Variants of a minibinder against a Lactobacillales DUF2000 domain-containing protein

The site on this target, a DUF2000 domain-containing protein from Lactobacillales, posed a problem of mixed chemistry. Glycine, alanine, leucine and valine lay among charged residues of both signs, so a binder had to cover nonpolar surface while accommodating groups that are costly to remove from water.

Target sequence, possibly one domain of the protein: MRRNVIVLEKHLHPGEVGNVSAILMGQMVKKEAALFSDDTILDLNGVQHAGIKNSTIILKAGAGQILNLADSVKANPDLISVVFSATGQSLNNQFSDYQAKIKSSSTEVTRPVGIMLSGEDSIIRSITKKFSVLQ

Starting 90-residue minibinder: SPEEESYLEDVKDIKNMAKLILNALRRGKKFTKKELEELLSWVRERVSDFLRRKREFERKFGRKVSGEILKIEEEVRELLEELKRYVDAA

All structures, and the effects on binding inferred from them, were computed rather than measured. The binder met the site with two helices and the loop between them. Each design was made from the current lead, initially the starting sequence, and compared with it. Edited positions always belong to the binder.

1. In p.Asp10Pro/p.Lys29Arg, the edits replaced Asp10 of helix 1 and Lys29 of the loop, which formed salt bridges with target Lys10 and Glu108, respectively. The pair was predicted to destabilize the complex greatly, and no reliable pose emerged. Proline, lacking a backbone hydrogen-bond donor, may have disrupted the helix, although its effect was not isolated.

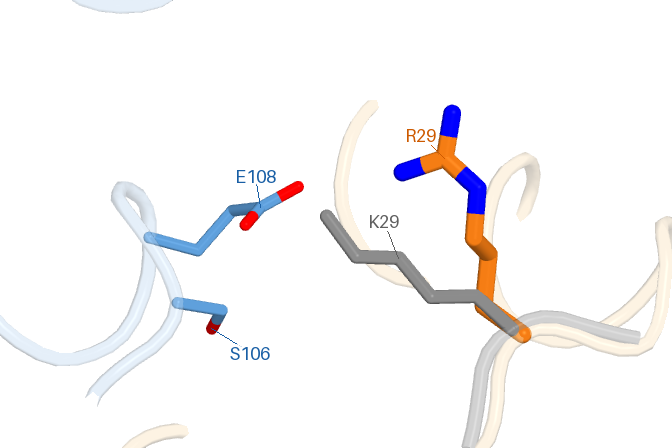
The p.Lys29Arg edit, overlaid on the earlier pose near target Ser106 and Glu108, with the old side chain gray, the new one orange and target residues blue. The close-ups each come from a single predicted structure, whose polar contacts are dashed; the text goes by what most predictions agree on, which may be fewer bonds.

2. The design p.Leu39Ile/p.Glu45His altered helix 2, where Leu39 rested against target Glu108 and Val109 and Glu45 paired with target Arg111. Severe destabilization was predicted, and the binder could not be placed with confidence. Branching nearer the backbone may have spoiled the packing, and a mostly neutral histidine would replace an acid poorly.

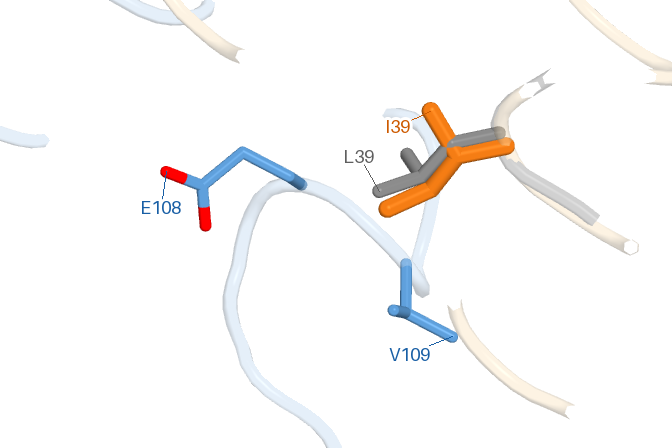
The p.Leu39Ile edit with target Glu108 and Val109.

3. Before p.Leu20Ile/p.Ala24Lys in helix 1, Leu20 contacted target Gly64, Leu67 and Asn68, while Ala24 grazed target Glu108. These edits were predicted to stabilize the complex and were carried forward. Ile20 still met Gly64 and Asn68, and Lys24 formed salt bridges with target Asp71 and Glu108. Binder Glu9 also displaced Asp10 as a partner of target Lys10. A cation reaching two acids plausibly helped, but neither edit was tested alone.

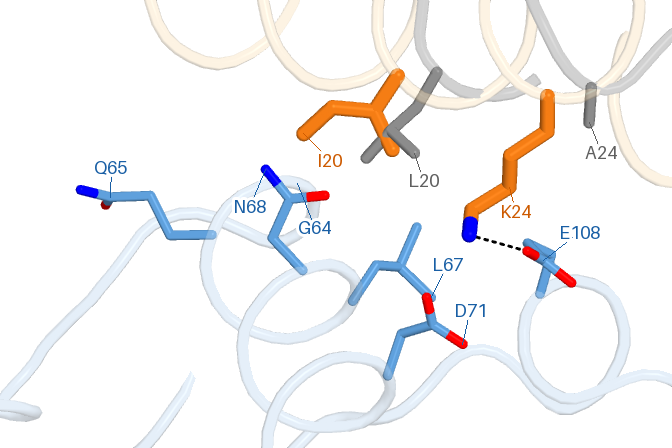
The p.Leu20Ile/p.Ala24Lys edits with target Gly64, Leu67, Asn68, Asp71 and Glu108.

4. Both charges were conserved in p.Lys24Arg/p.Glu45Asp, which changed the partner of target Asp71 and Glu108 and that of target Arg111. Predicted stability was about the same, so the current lead stood. All three salt bridges survived, probably explaining the tolerance. Arg24 added packing against target Leu67 and a hydrogen bond to Asn68, while binder Trp42 lost touch with Leu67.

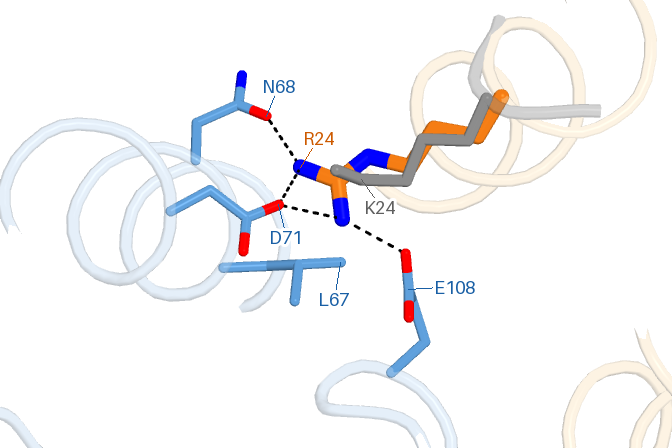
The p.Lys24Arg edit with target Leu67, Asn68, Asp71 and Glu108.

5. Two helix 1 acids, both paired with target Lys10, were replaced in p.Glu9Asp/p.Asp13Trp. This was predicted to destabilize the complex strongly and left no dependable pose. Aspartate may have been too short at position 9, or tryptophan too bulky for the space that Asp13 had occupied.

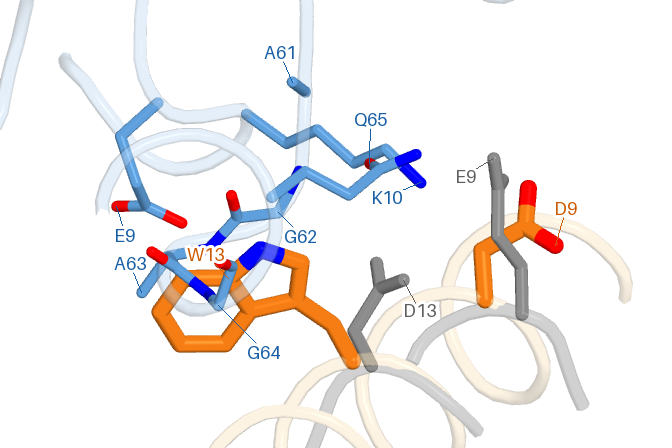
The p.Glu9Asp/p.Asp13Trp edits, overlaid on the earlier pose near target Glu9, Lys10 and Ala61 through Gln65.

6. The edits p.Phe31Ile/p.Glu38Asp removed a loop ring lying against target Ser106 and Glu108 and shortened a helix 2 acid that skimmed target Lys101, Val109 and Arg111. A large loss of predicted stability followed. Ile31 met Val109 instead, Asp38 only brushed Arg111, and binder Lys24 lost its bridge to target Asp71. Losing the ring's breadth or the acid's reach may have shifted the binder.

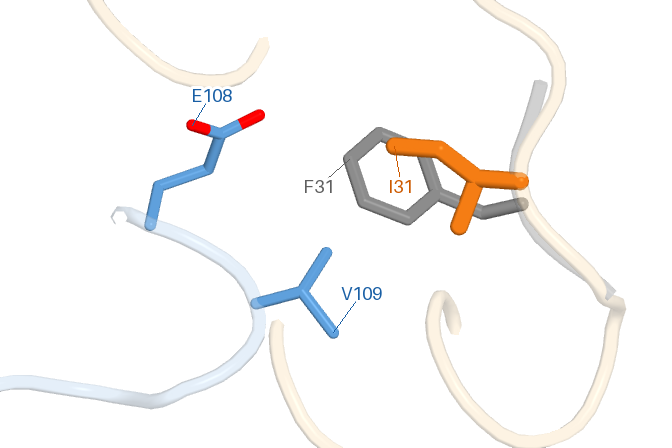
The p.Phe31Ile edit with target Glu108 and Val109, the old binder overlaid on the new pose.

7. Neutral amides in p.Glu9Gln/p.Lys29Asn replaced the binder's salt-bridge partners for target Lys10 and Glu108. The complex was predicted to be far less stable. Gln9 scarcely reached Lys10, Asn29 had no lasting contact, and binder Lys24 again parted from target Asp71. Lost charge pairing was a likely cause, though each position's share was unresolved.

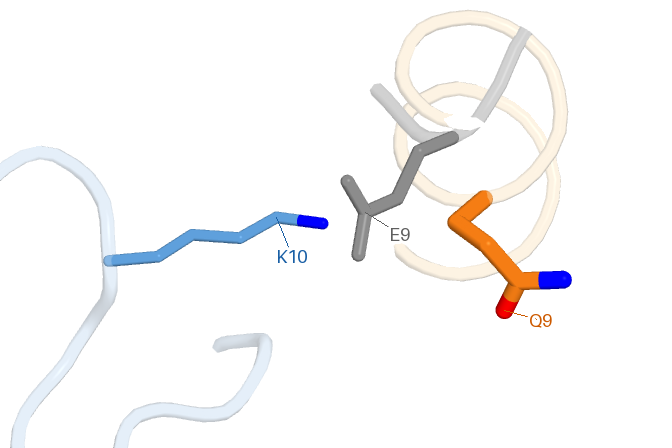
The p.Glu9Gln edit with target Lys10.

8. In p.Phe31Tyr/p.Arg46Lys, the ring beside target Ser106 and Glu108 gained a hydroxyl, and the helix 2 partner of target Glu9 became lysine. Stabilization was predicted, making this the current lead. Tyr31 hydrogen-bonded to Glu108 and lay against it and target Val109, while Lys46 kept the salt bridge. Binder Arg53 gained a hydrogen bond to target His11, although Lys24 lost both its bridges. Tyrosine's combination of packing and hydrogen bonding may have contributed.

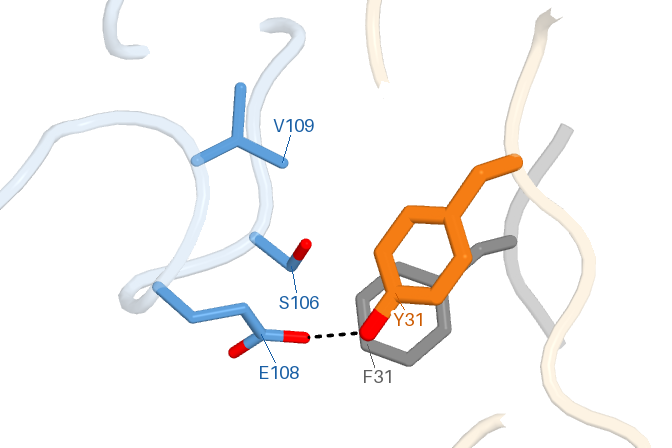
The p.Phe31Tyr edit with target Ser106, Glu108 and Val109.

9. The design p.Asp13His/p.Ile20Thr changed Asp13, which paired with target Lys10 and touched Gly62, and Ile20, which covered target Gly64. It was predicted to destabilize the complex markedly. His13 retained Gly62 and hydrogen-bonded to target Gln65, while Thr20 contacted target Leu67. The new bond apparently could not offset the lost salt bridge and reduced nonpolar cover.

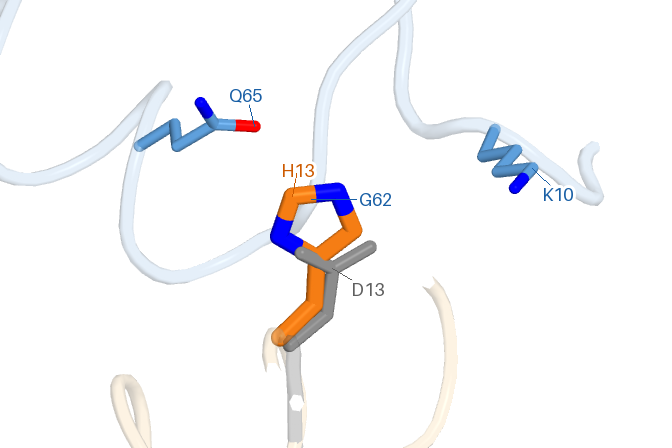
The p.Asp13His edit with target Lys10, Gly62 and Gln65.

10. Before p.Lys24Glu/p.Arg53Lys, Lys24 lay along target Glu108, and Arg53 of helix 2 both packed against and hydrogen-bonded to target His11. The edits were predicted to destabilize the complex. Glu24 made only marginal contact, and Lys53 kept the hydrogen bond without the packing. Repulsion between the acids, or loss of arginine's flat guanidinium group, could have been responsible.

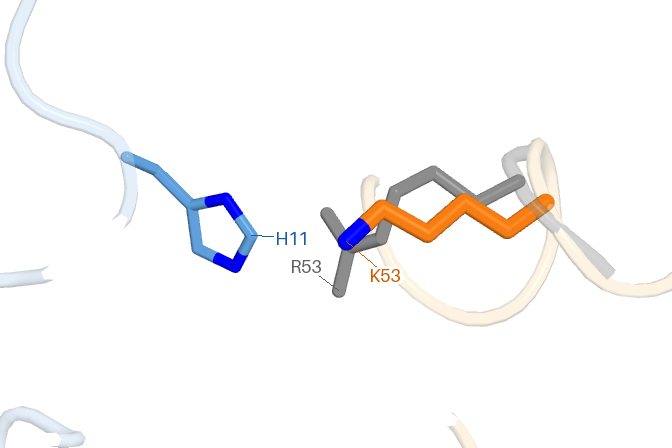
The p.Arg53Lys edit with target His11, the old binder overlaid on the new pose.

11. Neighbors in helix 2 changed in p.Ser41Tyr/p.Trp42Gln. Ser41 had hardly met target Arg111, whereas Trp42 spanned target Ala63, Leu67, Glu108 and Arg111. Predicted stability fell. Tyr41 found no consistent partner, and Gln42 hydrogen-bonded to the backbone of target Val109 but packed only against Arg111. A slender amide probably could not replace the broad indole surface.

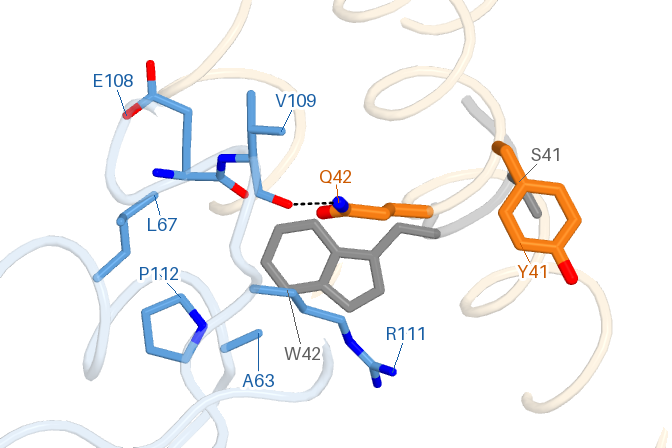
The p.Ser41Tyr/p.Trp42Gln edits with target Ala63, Leu67, Glu108, Val109 and Arg111.

12. The single edit p.Met17Leu replaced a helix 1 residue resting on target Ala63. It was predicted to stabilize the complex and was retained. Leu17 touched the same alanine, so the contacts did not explain the gain. Leucine, being less flexible, may have lost less freedom on burial.

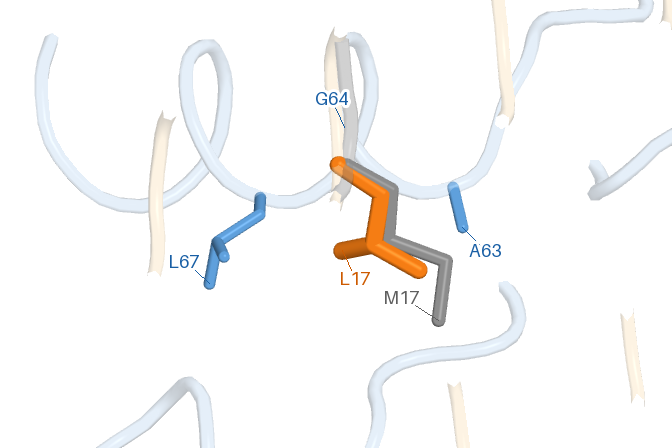
The p.Met17Leu edit with target Ala63, Gly64 and Leu67.

13. With p.Leu17Asn, that leucine on target Ala63 gave way to a polar residue of similar size. The predicted destabilization was large. Asn17 only grazed target Ala63 and Gly64, and binder Glu38 and Glu45 lost their bonds to target Arg111. Together, the three residues tried suggested that this position needed a nonpolar side chain.

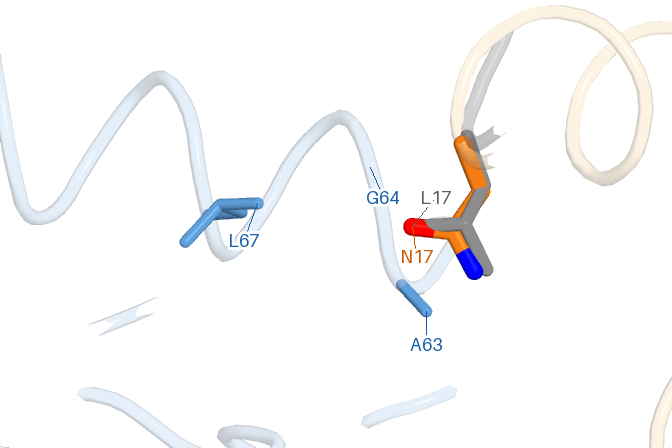
The p.Leu17Asn edit with target Ala63, Gly64 and Leu67.

14. The design p.Asn16Leu/p.Trp42Phe replaced Asn16 of helix 1, loosely touching target Gly64, Gln65 and Asn68, and Trp42, then against target Ala63, Glu108 and Arg111. It left predicted stability essentially unchanged and was not adopted. Leu16 settled against Gly64 and Gln65, while Phe42 kept Ala63 and Arg111 but lost Glu108. Both edits may have been neutral, or their effects may have cancelled.

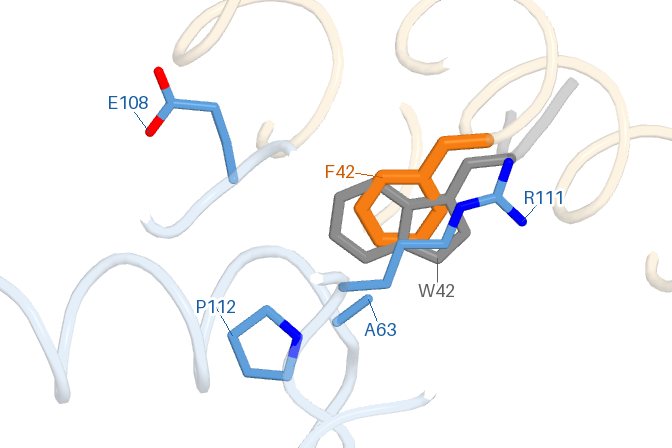
The p.Trp42Phe edit with target Ala63, Glu108, Arg111 and Pro112.

15. In p.Asp10Met/p.Ile20Asn, the edits removed a hydrogen-bond partner of target His11 and the isoleucine covering target Gly64 and Asn68. They were predicted to destabilize the complex severely. Met10 made little contact with His11, while Asn20 touched target Leu67 and hydrogen-bonded to Asn68. As with threonine, a polar residue at position 20 left Gly64, a plausible cost alongside the lost histidine bond.

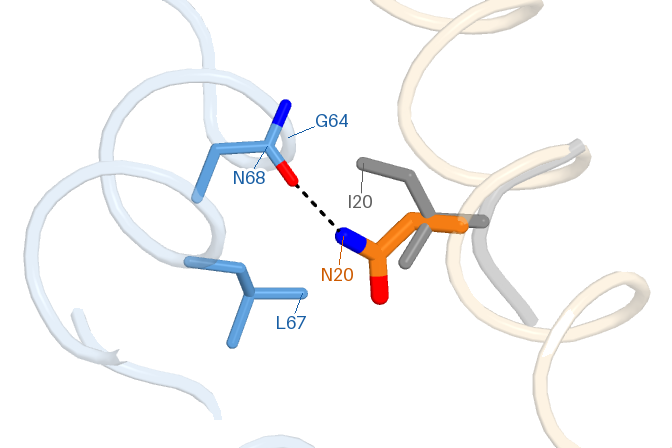
The p.Ile20Asn edit with target Gly64, Leu67 and Asn68.

16. The edit p.Lys19Asn changed a helix 1 residue with no persistent target contact. No appreciable change in stability was predicted, and the current lead was kept. Asn19 likewise stayed clear of the target, consistent with a position outside the interface.

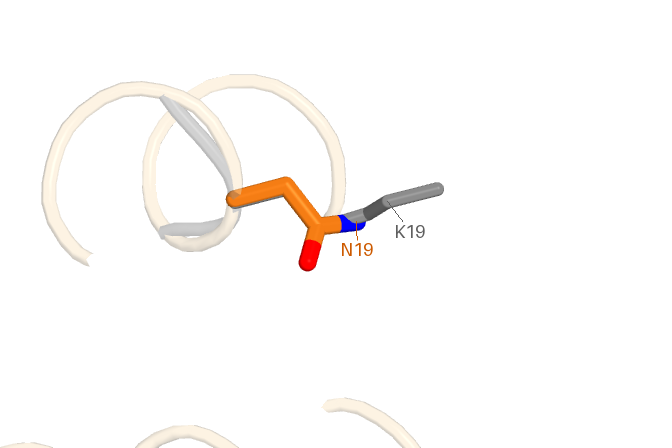
The p.Lys19Asn edit, with no target residue near enough to be drawn.

17. Two leucines entered helix 1 in p.Tyr7Leu/p.Asn16Leu. Tyr7 had no regular partner, and Asn16 lightly touched target Gly64, Gln65 and Asn68. The pair was predicted to stabilize the complex and was carried forward. Leu7 remained off the target, while Leu16 covered Gly64 and Gln65. As in design 14, target Lys10 exchanged binder Asp13 for Ser6 and Asp10. Leu16 may have supplied a benefit previously masked by Phe42, but an indirect effect of Leu7 was also possible.

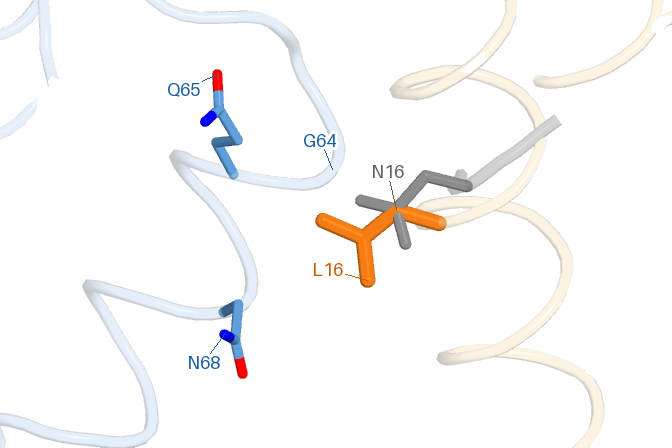
The p.Asn16Leu edit with target Gly64, Gln65 and Asn68.

18. The charge reversal p.Glu38Arg replaced an acid that had a salt bridge with target Lys101 and a backbone hydrogen bond with target Arg111. The complex was predicted to be about as stable, and the edit was not kept. Arg38 preserved the backbone bond, hydrogen-bonded to target Thr87 and the Val109 backbone, and lay against Val109 and Arg111. These gains perhaps balanced the lost bridge and the like charge of nearby Arg111.

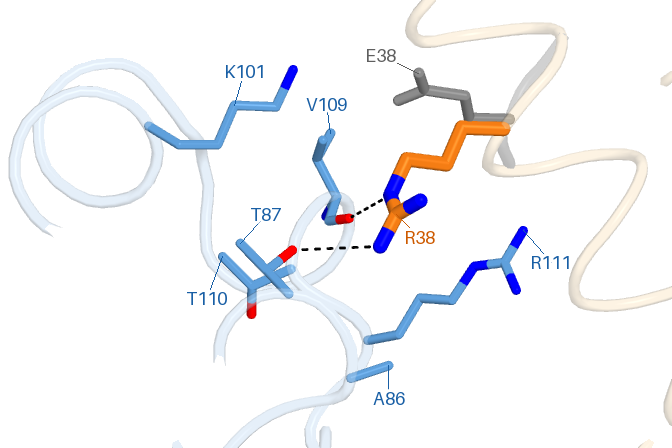
The p.Glu38Arg edit with target Thr87, Lys101, Val109 and Arg111.

Design 17 ranked best overall. It carried p.Tyr7Leu/p.Asn16Leu/p.Met17Leu/p.Leu20Ile/p.Ala24Lys/p.Phe31Tyr/p.Arg46Lys and was predicted to form a far more stable complex than the starting design, with a confidently modelled interface.

Final sequence: SPEEESLLEDVKDIKLLAKIILNKLRRGKKYTKKELEELLSWVREKVSDFLRRKREFERKFGRKVSGEILKIEEEVRELLEELKRYVDAA

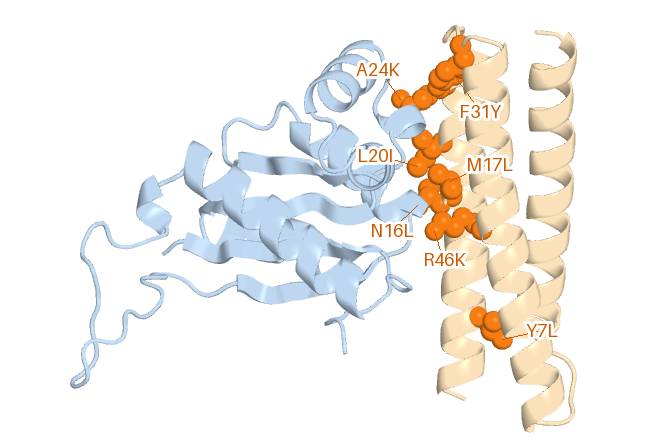
The final complex, with the target pale blue, the binder pale orange and side chains that differ from the start shown as orange spheres.

The predictions favored a nonpolar center, with binder Leu16, Leu17 and Ile20 covering the target helix around Gly64. Evidence was clearest at position 17, where single edits ranked leucine above methionine and far above asparagine. They also favored aromatic side chains beside it: Trp42 reaching from target Ala63 to Arg111, with phenylalanine tolerated in one pairing, and Tyr31 alongside Leu39 on target Glu108 and Val109.

Around this center, the favored designs matched the target's charges. Binder Glu9 and Asp10 paired with target Lys10, an acid at position 45 with target Arg111, and a base at position 46 with target Glu9. Binder Asp13 hydrogen-bonded to the target backbone from Ala63 to Gln65, Lys24 lay against target Glu108, and Arg53 met target His11. Positions 19 and 38 tolerated the single edits tried there. Although most evidence came from paired edits, the predictions argued against polar residues at positions 17 and 20, loss of the rings at 31 and 42, an acid at 24, proline in helix 1, and removal of the acids facing target Lys10.